Biochemist: A single bulky phenylalanine, standing on a greasy helical face of the target, dominates this site. The target is an HD/PDEase domain-containing protein from the Bacteroidota/Chlorobiota group, and the binder is a 63-residue minibinder.
Target sequence: MENHEEKALEQMVLAPYVQKSTALRGKYRYVGGNQFRHAFSTFAILLDYHYIDPVLLKASMIHDVFEDVACISKKEIIDLDGDGAKVYNLVMEVTRRKHESKDHYLKQILTNGSKNARILKCADRISNLTDLHMDTFEKDFVKKYIEESKKFVLPMAKEVNQDMLFELSDLIKRRESSMKFAAPFWPMQRKKQ
Starting binder sequence: MSRLELILRLFPKEPDQLSPETIRDIFEAGRSGAFSSPGDEDYETVAERIFKDAPELRQYYDQ

The predicted pose of the binder on its target:
């Protein structure tokens, strides 16, 4: 982290969004932990790639709230601070609608999404691919997740950040290799996305 | 500075806007590896360095 980036972060007030993201603690993840930890992982990945845009960083902390928290309102997000409306719009770009297929959702981000929406989805996917272990997930789910990442998320990364593209490609190769040689042991039901 | 150290230093400086429980949750997320990458400095080493500079933060770590 460069000195000017650290100074910019110290001048941001992220607390309203971090406090809001605690609503995600009640959402269990299949690999263990909760969606609050995932939100922080996504935020941390953005910092690794030198993203210091306040709207992007704020959105990363709450990017799952409309999918994972039953009673969250638009107003509640817009009113968090002066960036609230911009953060809300970005979060909604990366929120899958109730009746929207995953393919349509990802295609919309790739073809019509803002640059920040593509960056955020890339960071989100890096976090989830890092957690995607064959010992925990059903083989068909892993295959589909890898296929989606190749089809939609690698092209997003190619447009916005070559270093993210390299990490995503490496993670995908590692997960494909694990799938090819892993002996399946899946007594559990397939985890929903 | 690593992202782990930066996160653990950044958020506790906002104590009037974050609950003590939320600050503890941030330290627990760090302990779980949420902000860590392979080759990063050990969490305990980073935490002890932070507490040397800001001993009051230890109360959130030791829960």
């Amino acid at each position: 982290m460069e000195n000017h980036e650290e100074k910019a972060l110290e001048q941001m007030v992220l607390a309203p969004y971090v406090q809001k993201s605690t609503a995600l603690r009640g959402k269990y993840r299949y690999v263990g932990g909760n969606q609050f930890r995932h939100a922080f992982s996504t935020f941390a990945i953005l910092l690794d790639y030198h993203y210091i845009d306040p709207v992007l960083l704020k959105a990363s902390m709450i990017h799952d709230v409309f999918e994972d928290v039953a009673c969250i309102s638009k107003k509640e997000i817009i009113d968090l601070d002066g960036d609230g409306a911009k953060v809300y719009n970005l979060v909604m770009e990366v929120t899958r609608r109730k009746h929207e297929s995953k393919d349509h959702y990802l295609k919309q981000i790739l073809t019509n999404g803002s640059k920040n929406a593509r960056i955020l989805k890339c960071a989100d996917r890096i976090s989830n691919l890092t957690d995607l272990h064959m010992d925990t997930f059903e083989k068909d789910f892993v295959k589909k997740y890898i296929e989606e990442s190749k089809k939609f998320v690698l092209p997003m990364a190619k447009e916005v950040n070559q270093d993210m593209l390299f990490e995503l490609s490496d993670l995908i190769k590692r997960r494909e290799s694990s799938m090819k040689f892993a002996a399946p042991f899946w007594p559990m039901q397939r985890k929903k996305q | 500075m690593s992202r782990l150290e930066l996160i653990l230093r950044l958020f506790p400086k906002e104590p009037d806007q974050l609950s003590p429980e939320t600050i503890r949750d941030i330290f627990e997320a760090g302990r779980s590896g949420a902000f860590s990458s392979p080759g990063d400095e050990d969490y305990e080493t980073v935490a002890e360095r932070i507490f040397k500079d800001a001993p009051e933060l230890r109360q959130y770590y030791d829960q």
What does the starting design do around that phenylalanine?

Structural biologist: That residue is the target's Phe40, and four binder side chains meet it: Ile7 and Phe11 from helix 1, Ile26 from helix 2 and Phe35 from a loop. Around this core lie polar contacts, including salt bridges from binder Arg3 to target Asp48 and from binder Asp25 to target Arg25. Both the structures and the binding outcomes here are computed from models of the complex, not measured, so whether any design really binds is unknown.

Biochemist: Start with F11Y plus F35M. In the model, binder Phe11 touches target Leu14, Val18, Phe40 and Phe43, while binder Phe35 touches Phe40. What happens when both change?

Structural biologist: The pair is predicted to be harmless, ranking level with the parent sequence, which stays as it is. Tyr11 loses steady contact with the target, whereas Met35 still reaches Phe40. Binder Lys13 also gains side-chain hydrogen bonds to the target backbone at Leu9 and Met12, which may offset the loss at position 11.

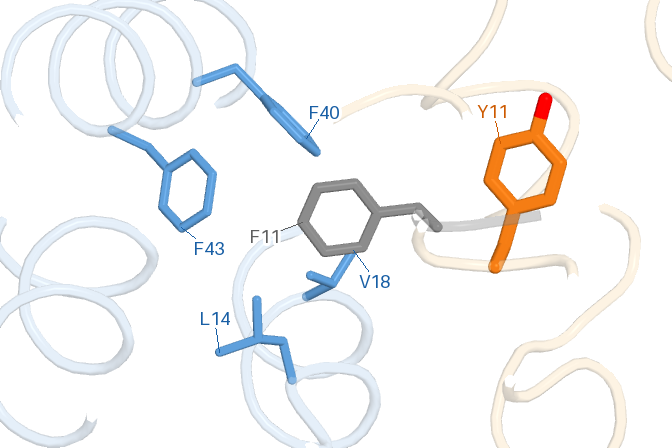
Close-up of F11Y, with the old side chain in gray, the new one in orange and target residues Leu14, Val18, Phe40 and Phe43 in blue. Dashes in these pictures mark polar contacts in a single prediction; the text goes by what most predictions agree on, which may be fewer bonds.

Biochemist: Next, R3H with Q17F. Binder Arg3 lies against target Asp48 and forms a salt bridge with it; binder Gln17 rests on target Ala15.

Structural biologist: This variant ranks lower, so the parent sequence is kept. The model settles on no reliable placement for it, so any new contacts are unknown. One plausible factor is that histidine carries much less positive charge than arginine at neutral pH, which would weaken the pairing with Asp48. Q17F changes at the same time, so the blame can't be assigned.

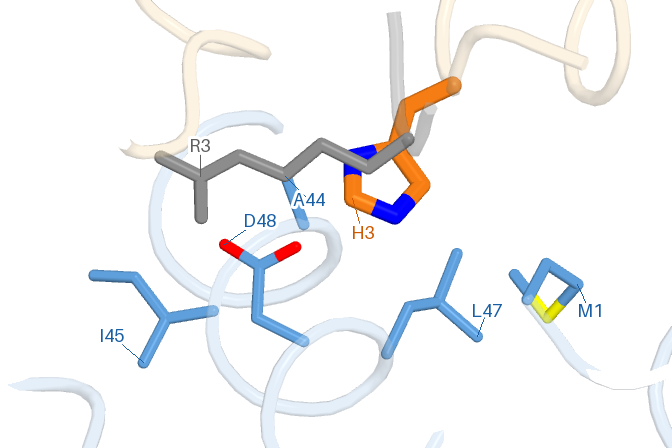
Close-up of R3H, with target residues Met1, Ala44, Ile45, Leu47 and Asp48.

Biochemist: Then L6R with S19Y. Binder Leu6 sits against target Met1, Glu6 and Leu9. Binder Ser19 contributes a hydrogen bond from its own backbone to target Gln19.

Structural biologist: Together they are expected to hurt, and the parent sequence carries on. Again there is no dependable pose to read. Leu6 has nonpolar neighbors in Met1 and Leu9, so a charged arginine is probably a poorer match there, though the tyrosine could share the fault.

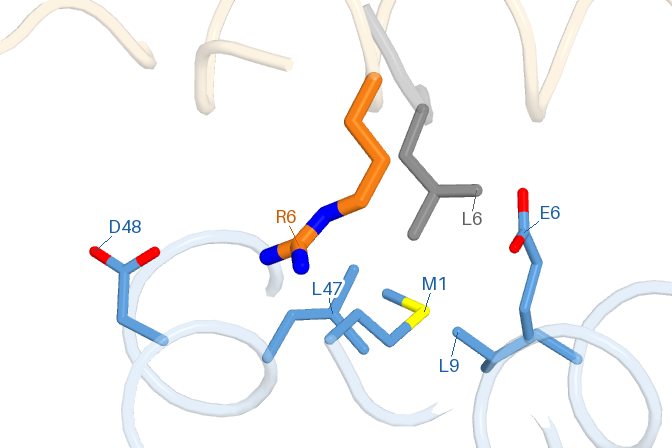
Close-up of L6R, with target residues Met1, Glu6, Leu9, Leu47 and Asp48.

Biochemist: What about L18K and F35Y? Binder Leu18 is in the loop after helix 1, touching target Ala15, Val18 and Gln19, and Phe35 still meets Phe40.

Structural biologist: The variant is predicted to bind much more weakly, and the parent sequence is unchanged. The model gives no trustworthy pose. The likelier culprit is lysine, which puts a charge where leucine had been resting on Ala15 and Val18, but F35Y was never tried without it.

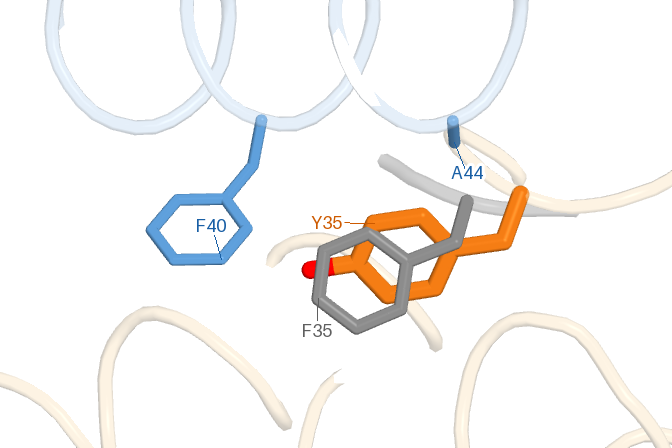
Close-up of F35Y, with target residues Phe40 and Ala44.

Biochemist: Q17F returns, this time beside A29K. Gln17 contacts target Ala15, and binder Ala29, on helix 2, only skims target Arg37.

Structural biologist: It ranks far lower than the parent sequence, which remains in place. The new contacts can't be read with any confidence. Lysine near Arg37 would set two positive charges close together, a likely penalty. Q17F has now been in two losing pairs, but never alone.

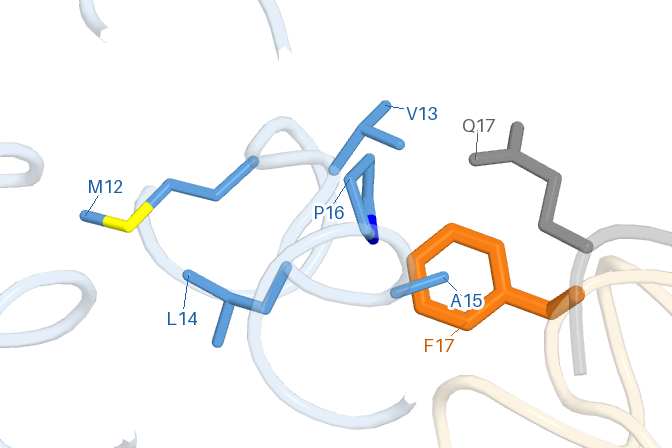
Close-up of Q17F, the variant laid onto the earlier design's pose, with target residues Met12, Val13, Leu14, Ala15 and Pro16.

Biochemist: Now F11L with A47V. Phe11 has its four contacts, Leu14, Val18, Phe40 and Phe43. Binder Ala47, on helix 3, has no steady contact with the target.

Structural biologist: This variant ranks higher, and both edits are carried forward into a new parent sequence. Leu11 keeps Phe40 and Phe43 but gives up Leu14 and Val18, while neighboring binder Leu10 picks up Leu14. Val47 still touches nothing on the target. Leucine keeps position 11 nonpolar, but the contacts alone don't explain the gain.

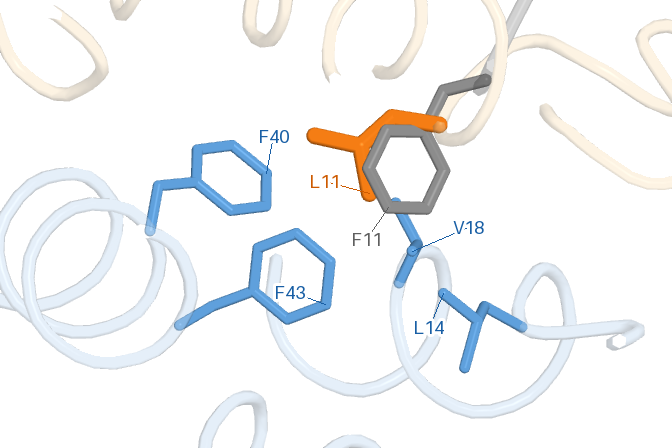
Close-up of F11L, with target residues Leu14, Val18, Phe40 and Phe43.

Biochemist: From that parent sequence, take L11A and L18I. Leu11 touches Phe40 and Phe43; Leu18 touches Ala15, Val18 and Gln19.

Structural biologist: The pair is predicted to be very harmful, so neither edit is kept. There is no reliable pose. Alanine is much smaller than leucine and probably fills less of the space beside the two phenylalanines. What L18I adds to the damage isn't separable here.

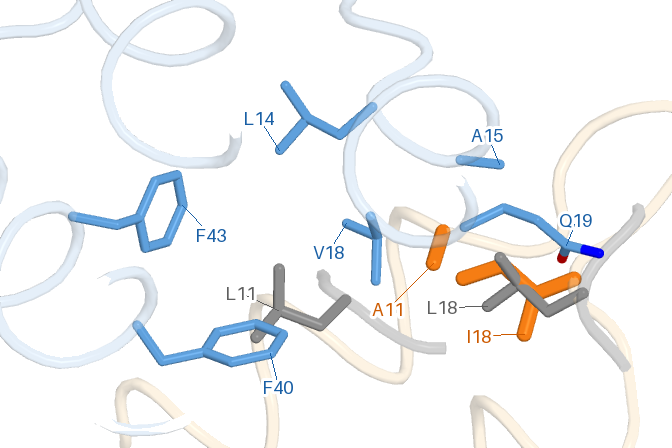
Close-up of L18I and L11A, with target residues Leu14, Ala15, Val18, Gln19, Phe40 and Phe43.

Biochemist: L18I also appears with A34V. Leu18 has the same three neighbors, and binder Ala34, in a loop, is at the fringe of target Arg37, Phe40, Ser41 and Ala44.

Structural biologist: Here too the variant ranks far below the parent sequence, which stands. The pose is too uncertain to interpret. Isoleucine is as greasy as leucine but branches closer to the backbone, so shape may matter at position 18. Valine is also bulkier than alanine at 34, and either edit could be responsible.

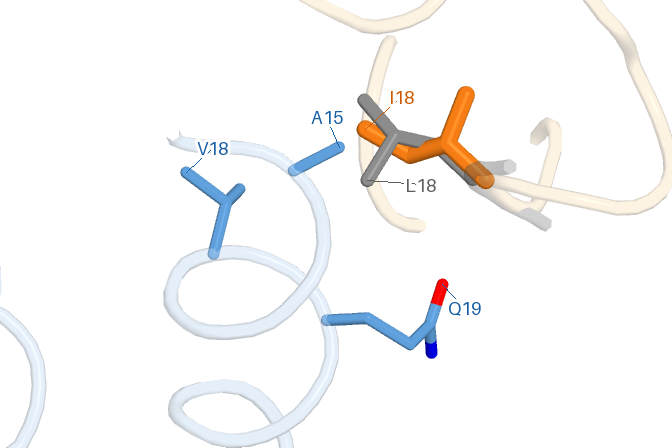
Close-up of L18I, the variant laid onto the earlier design's pose, with target residues Ala15, Val18 and Gln19.

Biochemist: Consider three edits at once: L11K, Q17L and R31E. Leu11 meets Phe40 and Phe43, Gln17 meets Ala15, and binder Arg31 has no steady partner.

Structural biologist: The trio is predicted to bind far more weakly, and the parent sequence is retained. Lys11 has no steady contact, Leu17 touches Ala15 and Pro16, and Glu31 remains idle. The whole pose shifts: binder Arg3 leaves Asp48 for Leu47, and binder Leu6 trades Met1 for Leu14. A charged lysine beside two phenylalanines is a reasonable suspect.

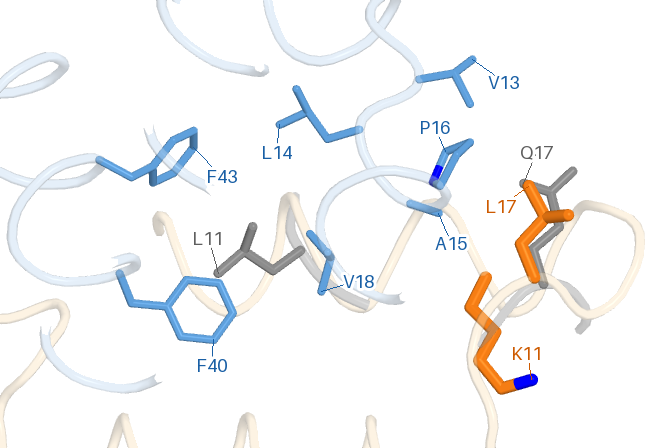
Close-up of Q17L and L11K, with target residues Val13, Leu14, Ala15, Pro16, Val18, Phe40 and Phe43.

Biochemist: R3V comes with E44K. Arg3 has its salt bridge to Asp48, and binder Glu44, on helix 3, has no steady contact.

Structural biologist: This one is expected to hurt badly, leaving the parent sequence as it was. Val3 rests on target Ala44 instead, and binder Ile7 loses its own contact with that alanine. Lys44 stays clear of the target. Valine can't form a salt bridge, so losing the charge pair with Asp48 probably contributes.

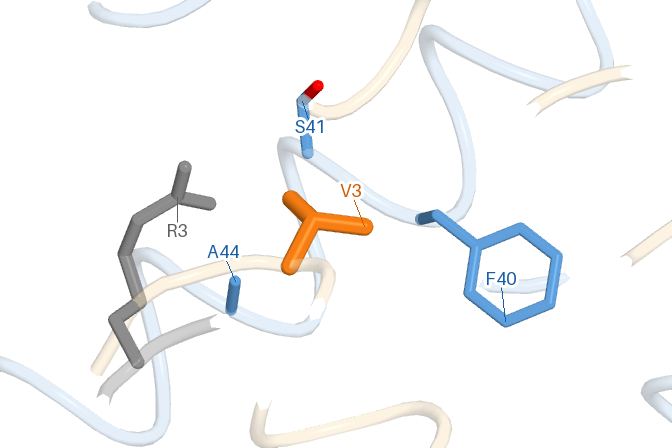
Close-up of R3V, the old binder laid onto the new pose, with target residues Phe40, Ser41 and Ala44.

Biochemist: L6Q with S19D is next. Leu6 touches Met1, Glu6 and Leu9, and Ser19 offers its backbone hydrogen bond to Gln19.

Structural biologist: It ranks lower than the parent sequence, so both edits are dropped. Gln6 keeps Met1 and Leu9 but loses Glu6. Asp19 keeps the backbone bond and adds a second hydrogen bond to Gln19, and binder Ser32 gains contact with Arg37. The extra polar contacts don't rescue the variant. A polar side chain at position 6, among nonpolar neighbors, may be the cost.

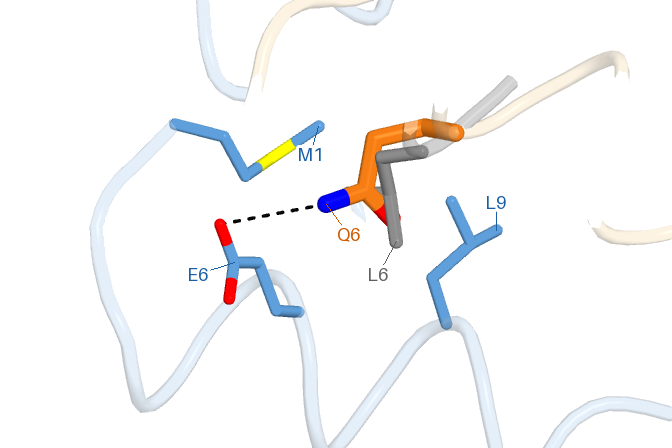
Close-up of L6Q, with target residues Met1, Glu6 and Leu9.

Biochemist: How do I7L and S32W fare? Ile7 touches Phe43, Ala44 and Leu47, and Ser32, on helix 2, only grazes Arg37.

Structural biologist: Poorly: the pair is predicted to be strongly harmful, and the parent sequence holds. No pose is firm enough to describe. Tryptophan is far larger than serine and may not fit at 32, but the change at position 7 can't be excluded.

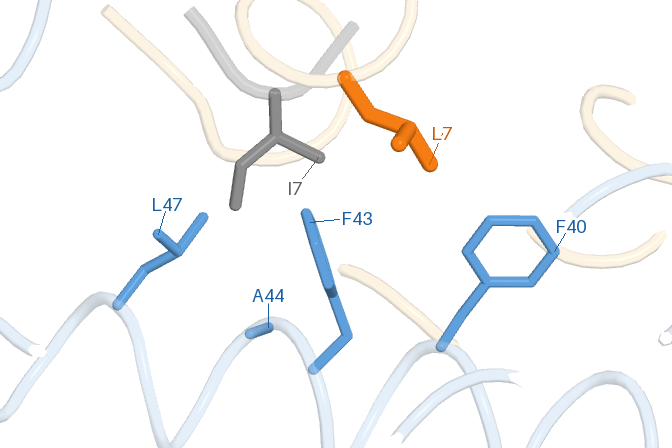
Close-up of I7L, with target residues Phe40, Phe43, Ala44 and Leu47.

Biochemist: Now I7T, P15A and F35L together. Ile7 has its contacts with Phe43, Ala44 and Leu47, binder Pro15 has no steady one, and Phe35 lies on Phe40.

Structural biologist: The trio ranks far higher, and all three edits join the parent sequence. Thr7 touches Phe40, Phe43 and Ala44, while Leu35 covers Phe40 and adds Ala44. Ala15 still makes no steady contact. Elsewhere, Arg3 gains Ile45, Leu10 gains Phe40, and Ser19 adds a hydrogen bond to Gln19, though Leu6 loses Leu9. The smaller side chains at 7 and 35 may let the helix and loop share Phe40 better, but no single edit can take the credit.

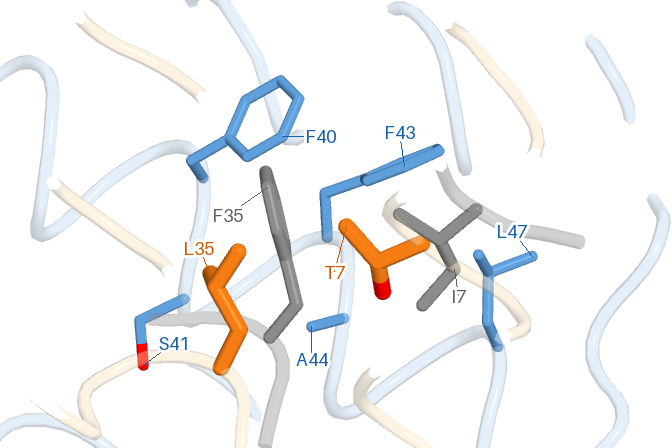
Close-up of I7T and F35L, with target residues Phe40, Ser41, Phe43, Ala44 and Leu47.

Biochemist: T7I reverses one of those edits, paired with Q17L. Thr7 touches Phe40, Phe43 and Ala44; Gln17 touches Ala15.

Structural biologist: The variant is predicted to bind more weakly, so threonine and glutamine stay. Ile7 actually gains Leu47, and Leu17 still touches Ala15. But Leu10 loses Phe40 and Leu6 loses Leu47. More contact at position 7 doesn't pay here, perhaps because the larger side chain disturbs its neighbors.

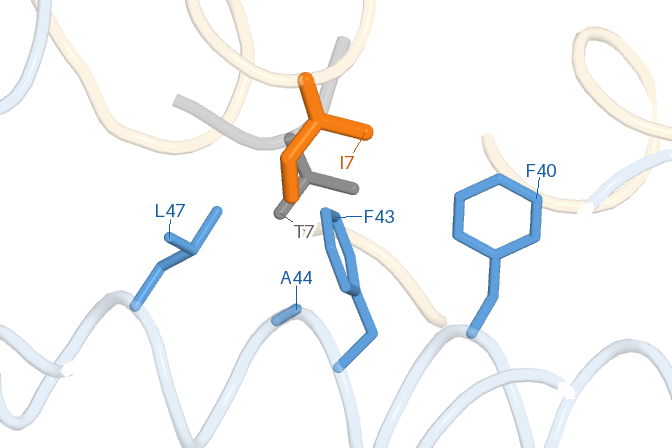
Close-up of T7I, with target residues Phe40, Phe43, Ala44 and Leu47.

Biochemist: And T7S with L35F? Thr7 has the same three contacts, and Leu35 touches Phe40 and Ala44.

Structural biologist: That pair ranks lower, and the parent sequence survives. Ser7 has only marginal contact with Phe40, Phe43, Ala44 and Leu47. Phe35 keeps both of leucine's partners, while Leu10 loses Leu14. Serine lacks threonine's methyl group, so it probably has too little surface to offer the phenylalanines.

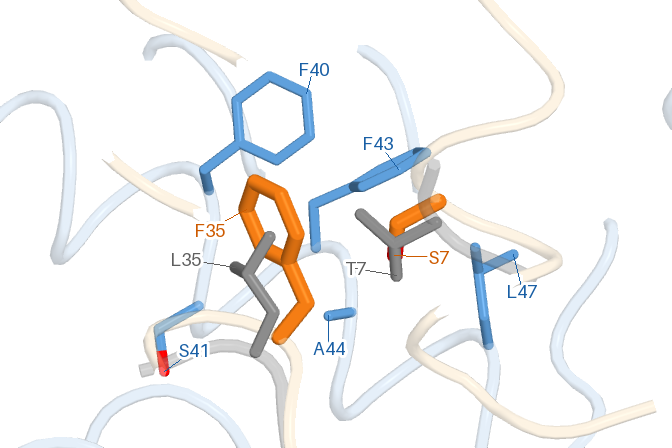
Close-up of T7S and L35F, with target residues Phe40, Ser41, Phe43, Ala44 and Leu47.

Biochemist: L6I goes with S37A. Leu6 now sits on Met1 and Leu47, and binder Ser37, in a loop, just brushes Asp48.

Structural biologist: The two edits are expected to help, and both enter the parent sequence. Ile6 holds the same two residues, and Ala37 is still only at the edge of Asp48. Isoleucine keeps the position greasy, but the contacts don't account for the improvement.

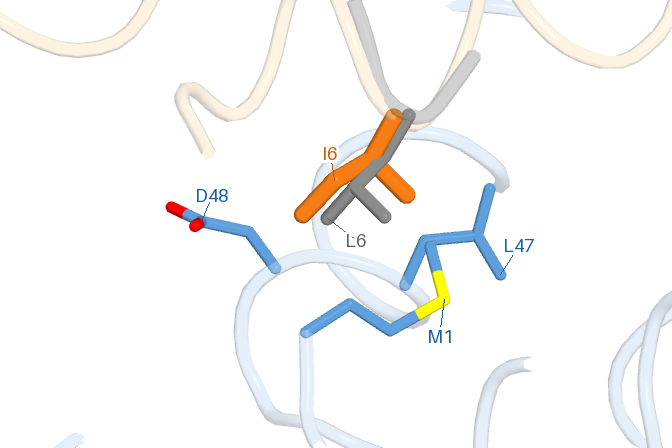
Close-up of L6I, with target residues Met1, Leu47 and Asp48.

Biochemist: Take T7I again, with E14D and A34D. Thr7 touches Phe40, Phe43 and Ala44. The side chain of binder Glu14 hydrogen-bonds to the target backbone at Leu14 and Ala15 and also touches Val13. Ala34 lies on Arg37, and its backbone hydrogen-bonds to Ser41.

Structural biologist: This variant ranks far lower, and none of its edits is kept. Ile7 retains only Phe40, Asp14 bonds only at Ala15, and Asp34 loses Ser41 and has just a marginal contact with Arg37. Leu35 also lets go of Phe40 and Ala44. Aspartate is shorter than glutamate, which may explain the lost reach at 14, but the three edits can't be separated.

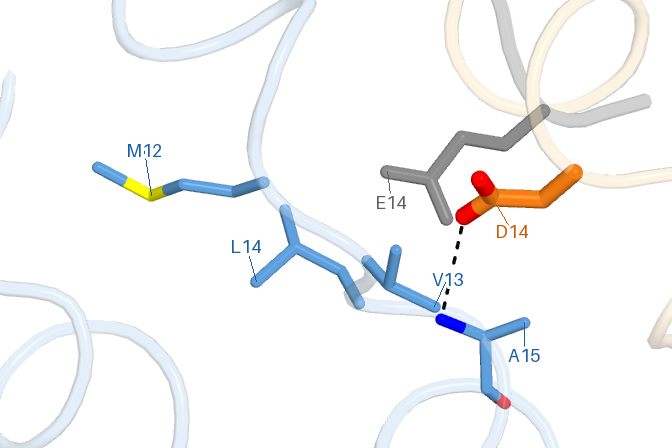
Close-up of E14D, with target residues Met12, Val13, Leu14 and Ala15.

Biochemist: Which design ends up on top, then?

Structural biologist: The parent sequence that came out of L6I and S37A. Relative to the start it carries L6I, I7T, F11L, P15A, F35L, S37A and A47V, and it ranks far higher.
Final binder sequence: MSRLEITLRLLPKEADQLSPETIRDIFEAGRSGALSAPGDEDYETVVERIFKDAPELRQYYDQ

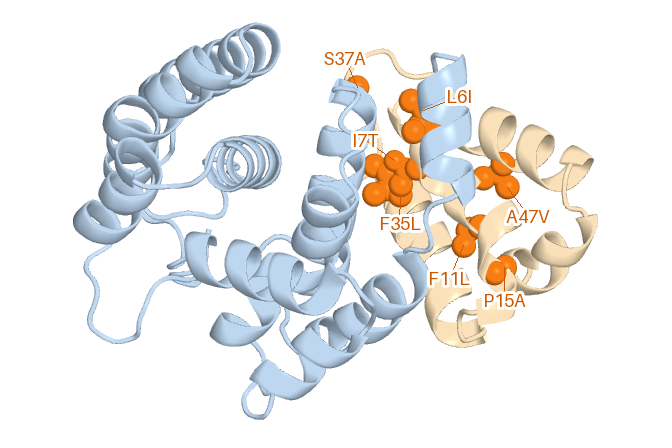
The whole final complex, with the target in pale blue, the binder in pale orange and the side chains that differ from the start as orange spheres.

Biochemist: So what does this target want from a binder?

Structural biologist: The predictions favor a compact, greasy center around Phe40, Phe43 and Ala44. Leucine does well at binder positions 11 and 35, and alanine or lysine at 11 appears only in losing variants. Position 7 favors threonine: isoleucine, leucine and serine all sit in variants that rank lower, though always with other edits. Position 6 favors a nonpolar side chain, since arginine and glutamine both come with losses. Leucine is the safe choice at 18, where lysine and isoleucine fail in company.

Biochemist: And the polar rim?

Structural biologist: Keep arginine at 3 to pair with target Asp48; in the final model it also reaches Glu167. Keep glutamate at 14, whose side chain bonds to the target's backbone, and Ser19 facing Gln19. Gln17 is best left alone, as phenylalanine and leucine there never appear in a winning variant. Small Ala34 also looks worth keeping. Binder Glu21 and Asp25 both form salt bridges with target Arg25 in the final model, and Lys13 bonds to the backbone at Leu9 and Met12; none of those three was varied, so their value is inferred from contacts alone. What to avoid is charge in the greasy center, bulk at the tight loop positions, and the assumption that more contacts mean a better rank.